# Editing a minibinder against flagellar protein FliT

The target was flagellar protein FliT from Bacillaceae.

Target sequence: MNRVQPIYDITIKIQRILEGDISANMRQEVIDQINTLLLERGTYMEHASEPFTKEELELGRKLLPINQVIERKMEAIFAEIKDEMKQVKKQKQSNRKYINPYENIHTIDGMFMDKKK

Starting binder: NIFLLLQLLFQIHIFSIILISALLGALEDIINDDDDDDDDDDDDDDVIDELYDEMNQYSSFTKKINDDDDDDDDDD

Folding the sequences together gives this model.
């Protein structure tokens, strides 16, 4: 029985979710899904320590580059949100000095819930 | 041991998703807060940059460990 197989299957699910559309409207749902999958994967990982079979080692080796791609995608998402935060701060400062409401509304295309809960 | 590397990567992923979730919450707070923050948003930017650098540092650490593991495979 390969104890790494469920870890691999969950990792593939995580990768597919991250390859999907992670627009502003979907981010919270994606984060919730990833968080659940990461916790589930951690549980399986606890059972896969110490006595490793040859098949487990081979499958683990395939997991390494996949997990590195996942990490790079998470870094990209973090950087994207960080950049949006800086843009929102700049727009709020500009709104105080001179207002261009058309450009601000167009930039915030997600129609954030400040209009609606 | 490749499973030690995997455990480290899994912890990094958990750390990354926590940071992403916290940053998204901070973004929503900024969007919903009509009050001006002359309270030095510069401090917030520094903290965010430090978290981003910490996440990258962990990523580089796992990449460095992975490279050492490749060398051990060729040590025959």
């Amino acid at each position: 029985m390969n104890r790494v197989q469920p870890i691999y299957d969950i990792t593939i699910k995580i990768q597919r979710i991250l390859e999907g559309d992670i627009s502003a409207n979907m981010r919270q749902e994606v984060i919730d899904q990833i968080n659940t999958l990461l916790l589930e994967r951690g549980t399986y990982m606890e059972h896969a320590s110490e006595p490793f079979t040859k098949e487990e080692l081979e499958l683990g080796r395939k997991l390494l580059p996949i997990n590195q791609v996942i990490e790079r995608k998470m870094e990209a998402i973090f950087a994207e949100i960080k950049d949006e935060m800086k843009q929102v701060k700049k727009q709020k400062q500009s709104n105080r000095k001179y207002i261009n409401p058309y450009e601000n509304i167009h930039t915030i295309d997600g129609m954030f819930m400040d209009k609606k809960k | 041991n490749i499973f030690l590397l995997l455990q480290l990567l899994f912890q990094i992923h958990i750390f990354s998703i926590i940071l992403i979730s916290a940053l998204l919450g901070a973004l929503e707070d900024i969007i919903n807060d009509d009050d001006d923050d002359d309270d030095d948003d510069d401090d917030d930017d520094d903290v965010i940059d430090e978290l981003y650098d910490e996440m990258n540092q962990y990523s580089s650490f796992t990449k460095k460990i992975n490279d050492d593991d490749d060398d051990d495979d060729d040590d025959d």

All structures were computed, and every outcome came from a prediction model's rating of the interface, not from measurement.

## 1. Positions 9 and 13

The edits p.Leu9Gln and p.His13Gln, in the binder's first helix, gave a predicted gain and established the template. Leu9 had only rested against target Leu64 and Asn67; Gln9 added hydrogen bonds to the Leu64 backbone and Asn67. Gln13, like the histidine, bonded to target Arg41 and Asn67. Amides probably suited this polar patch, though neither edit was tested alone.

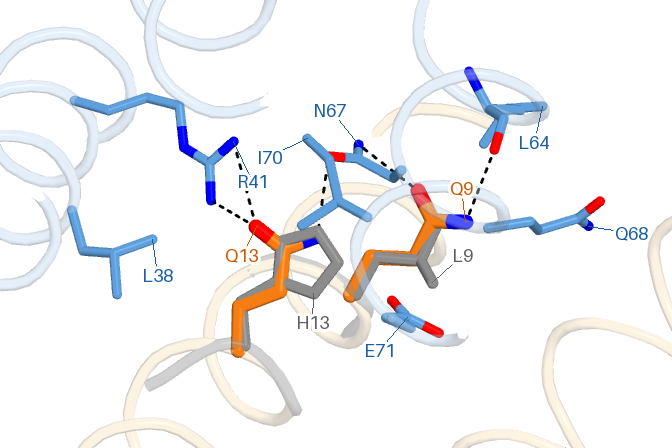
Binder edits p.His13Gln and p.Leu9Gln, old side chains gray and new ones orange, with target residues including Arg41, Leu64 and Asn67 in blue. The close-ups each come from a single predicted structure, whose polar contacts are dashed; only those that persist from model to model count as bonds in the text.

## 2. Positions 14, 17 and 23

With p.Ile14Lys, p.Ile17Val and p.Leu23Pro, the design was expected to be a much weaker binder, and no reliable complex emerged. All three original residues had made hydrophobic contacts, Leu23 with target Phe78, Ile81 and Met85. A helix-breaking proline or a charge beside target Leu38 could have been responsible.

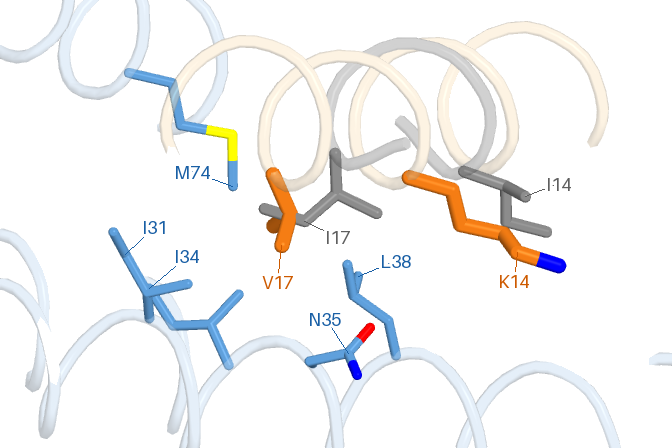
Edits p.Ile17Val and p.Ile14Lys with target Ile31, Ile34 and Leu38.

## 3. Positions 20 and 66

Introducing p.Ile20Leu and p.Asn66His left the score essentially level. Leu20 kept target Met74 and Phe78 and traded Ile31 for Ile77, apparently an even exchange. In the second helix, His66 leaned on target Leu64, which the asparagine had only grazed.

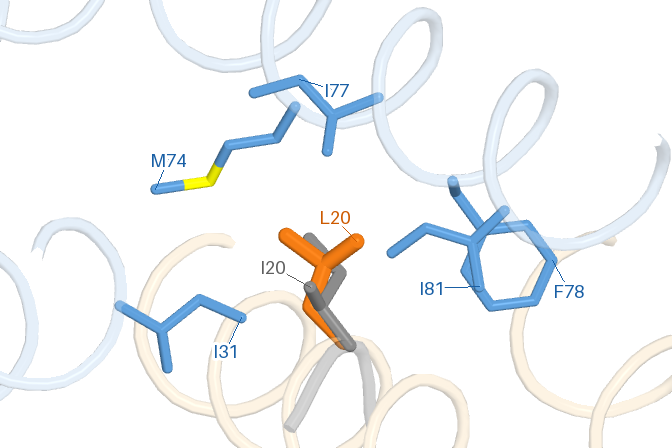
Edit p.Ile20Leu with target Ile31, Met74, Ile77 and Phe78.

## 4. Positions 10 and 33

The calculation was indifferent to p.Phe10Val with p.Asp33Ser. Val10 retained target Met45 but lost Ile7 and Arg41, suggesting that the phenyl ring contributed little. The binder's loop residue 33 bonded to target Lys92 through backbone with either side chain.

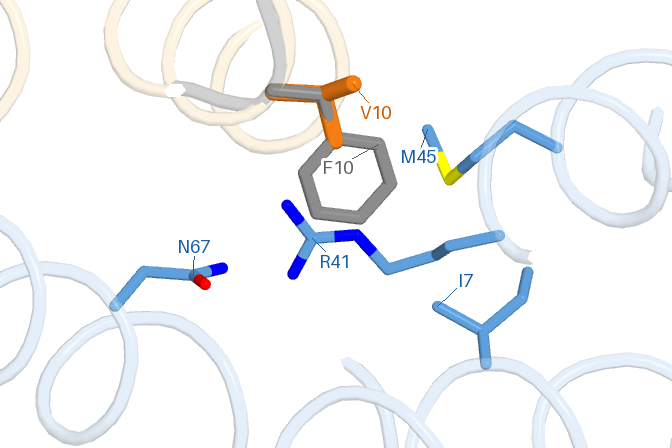
Edit p.Phe10Val with target Ile7, Arg41 and Met45.

## 5. Positions 20, 49 and 70

The combination of p.Ile20Tyr, p.Asp49Val and p.Asp70Gln was strongly disfavored by the calculation and had no dependable pose. Tyrosine may have been too bulky for the site between target Ile31, Met74 and Phe78, where isoleucine and leucine had fitted. Valine also could not keep Asp49's salt bridge to target Lys82. Binder Asp70 had had no stable partner.

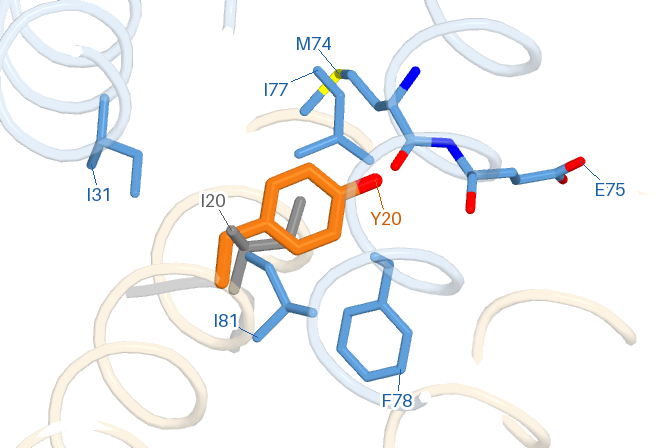
Edit p.Ile20Tyr with target Ile31, Met74 and Phe78.

## 6. Positions 5, 14 and 52

Together, p.Leu5Ile, p.Ile14Phe and p.Tyr52Phe produced no clear predicted change. Ile5 met target Leu64 more fully, and Phe14 reached Leu39 as well as Leu38. Binder Phe52 lost the tyrosine's hydrogen bonds to the backbone of target Met74 and Glu75 but still lay against Glu75 and Phe78, so the ring probably mattered more than the hydroxyl.

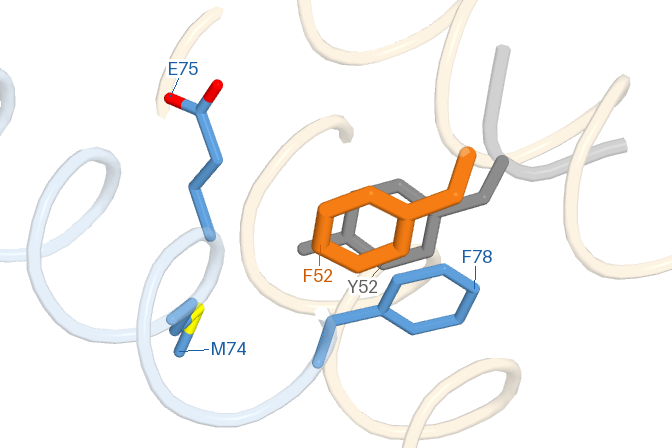
Edit p.Tyr52Phe with target Met74, Glu75 and Phe78.

## 7. Positions 5 and 24

The design carrying p.Leu5Phe and p.Leu24Phe was inferior by the score. Phe5 merely brushed target Leu64, as leucine had. Phe24 kept target Arg27 and Ile31 but exchanged Ile81 for polar Gln28, and that lost hydrophobic contact was a plausible cause.

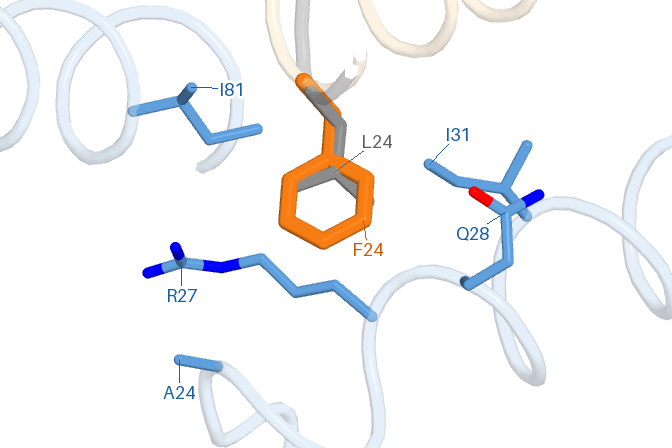
Edit p.Leu24Phe with target Arg27, Gln28, Ile31 and Ile81.

## 8. Positions 2, 3 and 10

After p.Ile2Leu, p.Phe3His and p.Phe10Leu, predicted binding was about the same, and the template from design 1 remained. Leu2 added target Leu57, while His3 kept only target Phe52 and Leu10 only Met45. Neither of these binder phenylalanines seemed essential.

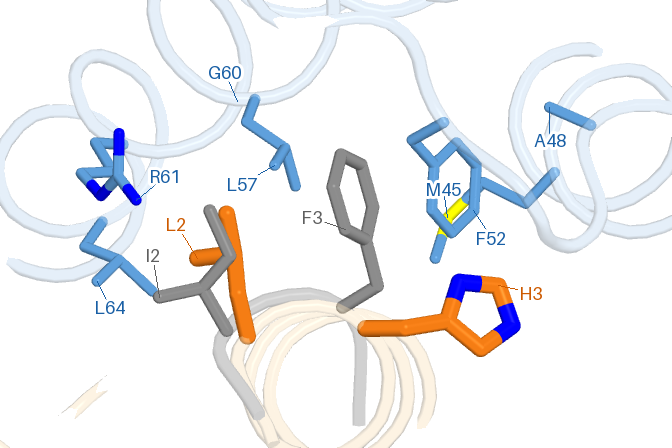
Edits p.Ile2Leu and p.Phe3His with target Met45, Phe52, Leu57 and Leu64.

## 9. Positions 10, 39 and 56

The edits p.Phe10His, p.Asp39Glu and p.Asn56Asp were favored by the calculation, and all entered the template. His10 sat against target Leu38 and Met45 and hydrogen-bonded to Arg41, something phenylalanine, valine and leucine side chains could not do. Asp56 replaced a hydrogen bond to target Glu75 with a salt bridge to Arg72, though its charge now lay near Glu75. Residue 39 had no consistent contact before or after, so either of the other edits was a likelier source of the gain.

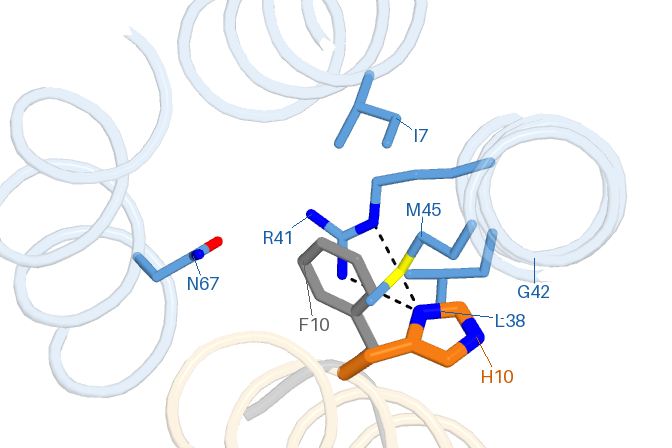
Edit p.Phe10His with target Leu38, Arg41 and Met45.

## 10. Positions 3, 52 and 66

Adding p.Phe3Glu, p.Tyr52Trp and p.Asn66Val gave a design expected to be a stronger binder, which became the template. Trp52 gave up the tyrosine's hydrogen bonds but covered target Met74 along with Glu75 and Phe78. Val66 settled onto target Leu64. Broader nonpolar contact may have helped, although His66 had reached Leu64 without benefit. Glu3 still touched target Phe52 but brought a like charge near Glu50, so its contacts did not explain the gain.

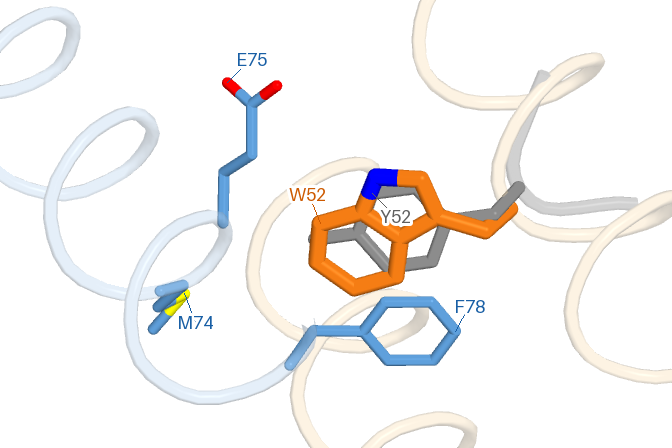
Edit p.Tyr52Trp with target Met74, Glu75 and Phe78.

## 11. Positions 41 and 57

The pair p.Asp41Leu and p.Gln57Ser was neutral by the score. Neither of these second-helix positions engaged the target consistently, before or after.

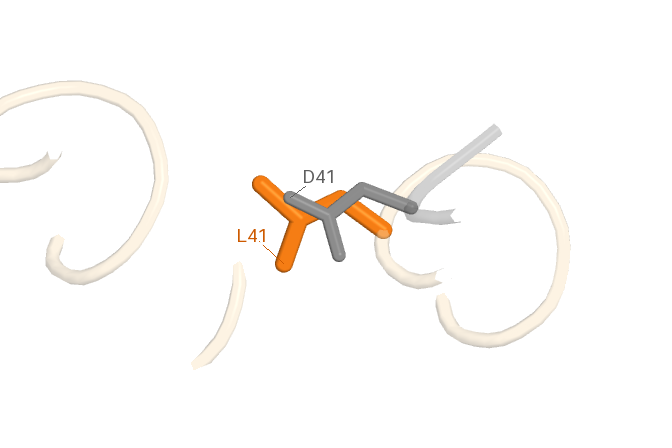
Edit p.Asp41Leu, with no target residue near enough to draw.

## 12. Positions 17, 21 and 27

A large predicted loss followed p.Ile17Val, p.Ser21Tyr and p.Leu27Tyr, and the complex could not be modelled with confidence. Ile17 had contacted target Ile34 and Met74, Ser21 target Ile31, and Leu27 target Ile81, Glu84 and Met85. Either tyrosine could have crowded this face of the helix.

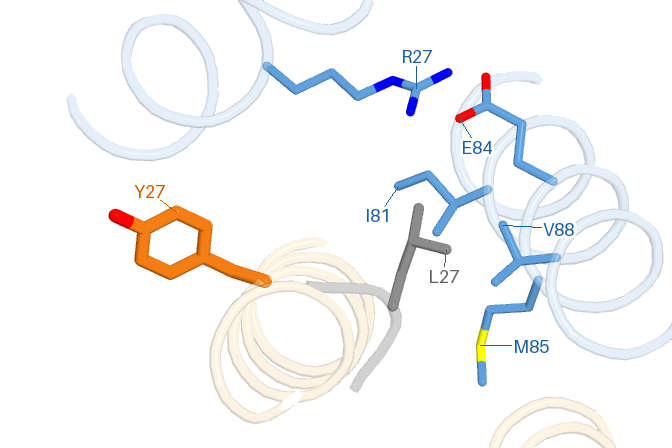
Edit p.Leu27Tyr, overlaid on the template's pose, with target Ile81, Glu84 and Met85.

## 13. Positions 17 and 42

Pairing p.Ile17Val with p.Asp42Glu made little difference to the calculation. Val17 shifted from target Ile34 and Met74 to Ile31, Asn35 and Leu38, and Glu42 lost the aspartate's salt bridge to target Lys89. This tolerance of valine pointed to the accompanying edits as the trouble in designs 2 and 12.

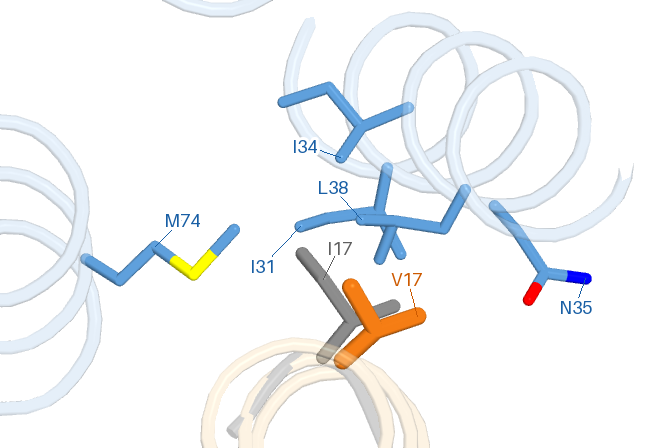
Edit p.Ile17Val with target Ile31, Ile34, Asn35, Leu38 and Met74.

## 14. Positions 7, 9 and 35

With p.Gln7Tyr, p.Gln9Leu and p.Asp35Gln, the design was expected to be a weaker binder. Tyr7 touched target Met45 as glutamine had, and Gln35 only skimmed target Lys92. Restoring Leu9 removed the hydrogen bonds to target Leu64 and Asn67, while binder Gln13 and Ser59 lost theirs to Glu71. This agreed with design 1 in suggesting a role for Gln9, without isolating it.

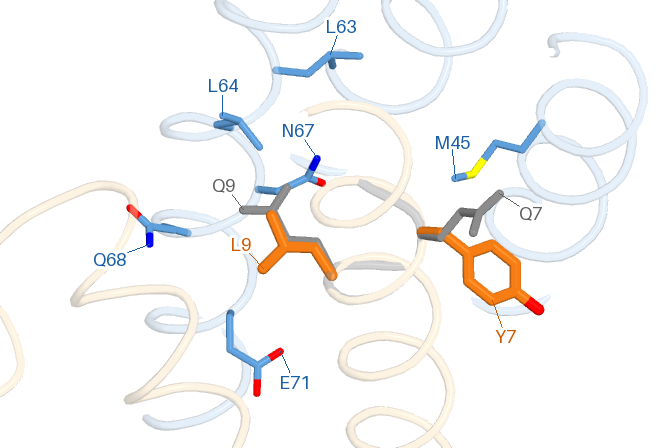
Edits p.Gln9Leu and p.Gln7Tyr with target Met45, Leu64, Asn67 and Glu71.

## 15. Positions 1 and 27

The design with p.Asn1Ser and p.Leu27Tyr was far inferior by the score. Ser1 lost only a marginal contact with target Glu50. Tyr27 kept the leucine's partners and added a hydrogen bond to target Glu84, but binder Ile31 left target Val88 and binder Val66 left Leu64. These small changes did not account for so large a drop, though both designs containing Tyr27 fell steeply, making its bulk the main suspect.

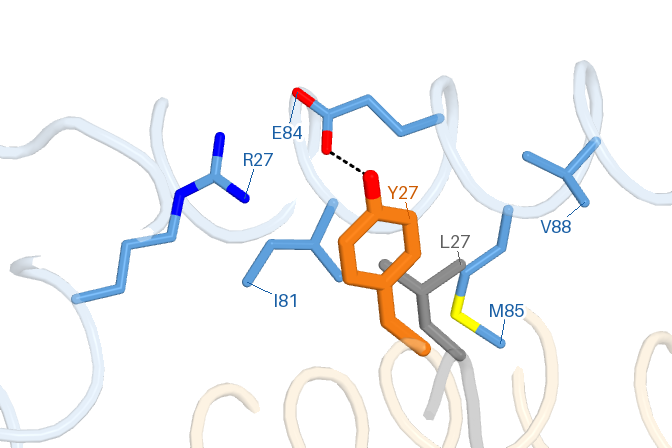
Edit p.Leu27Tyr with target Ile81, Glu84, Met85 and Val88.

## 16. Positions 6, 26 and 38

The calculation heavily disfavored p.Leu6Gln, p.Ala26Val and p.Asp38Met, finding no trustworthy binding arrangement. Leu6 had nestled against target Gly60, Leu63 and Leu64, whereas Ala26 and Asp38 had scarcely reached target Met85 and Arg96, respectively. A polar amide in Leu6's hydrophobic site was the likeliest cause.

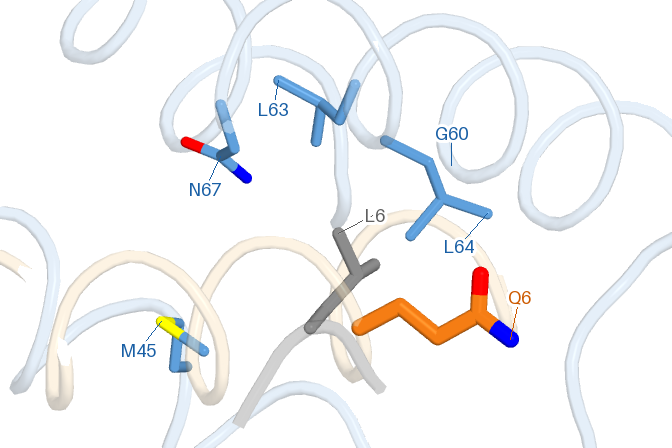
Edit p.Leu6Gln, overlaid on the template's pose, with target Gly60, Leu63 and Leu64.

## What the predictions favored against FliT

Design 10 was the best overall. It combined the edits of designs 1, 9 and 10, had a confidently modelled interface and was far superior to the start by the score.

Final binder: NIELLLQLQHQIQIFSIILISALLGALEDIINDDDDDDEDDDDDDDVIDELWDEMDQYSSFTKKIVDDDDDDDDDD

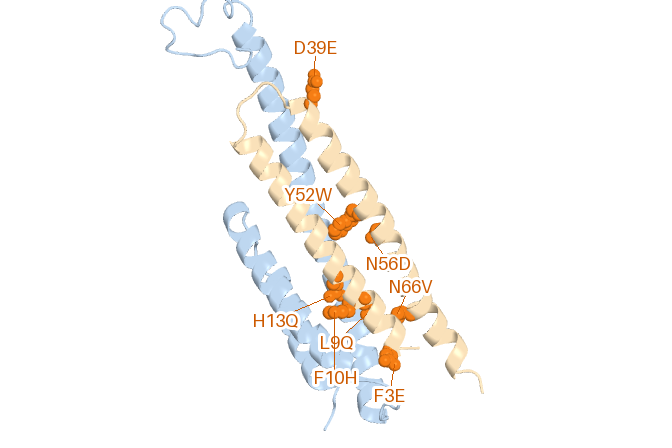
The final complex, target pale blue and binder pale orange, with side chains that differ from the start as orange spheres.

Because edits came in groups, individual preferences remained inferences. Along the binder's first helix, the predictions favored aliphatic side chains on hydrophobic patches: Leu6 against target Leu63 and Leu64, and Ile20, Leu23, Leu24 and Leu27 along the surface formed by target Ile31, Met74, Phe78, Ile81 and Met85. Between those patches they favored hydrogen bonding, with binder Gln9, His10 and Gln13 engaging target Arg41, Asn67 and Glu71.

On the second helix, the favored design placed a large aromatic at 52 over target Met74 and Phe78, valine at 66 against Leu64, and aspartates at 45 and 49 opposite Lys89 and Lys82. Binder positions 3, 33, 41 and 57 appeared permissive, and conservative swaps passed at 17 and 20.

The predictions argued most against tyrosine at binder position 27. More tentatively, they argued against aromatics at 20, 21 or 24, proline at 23, polar or charged residues at 6 or 14, and removing the amide at 9 or the acid at 49.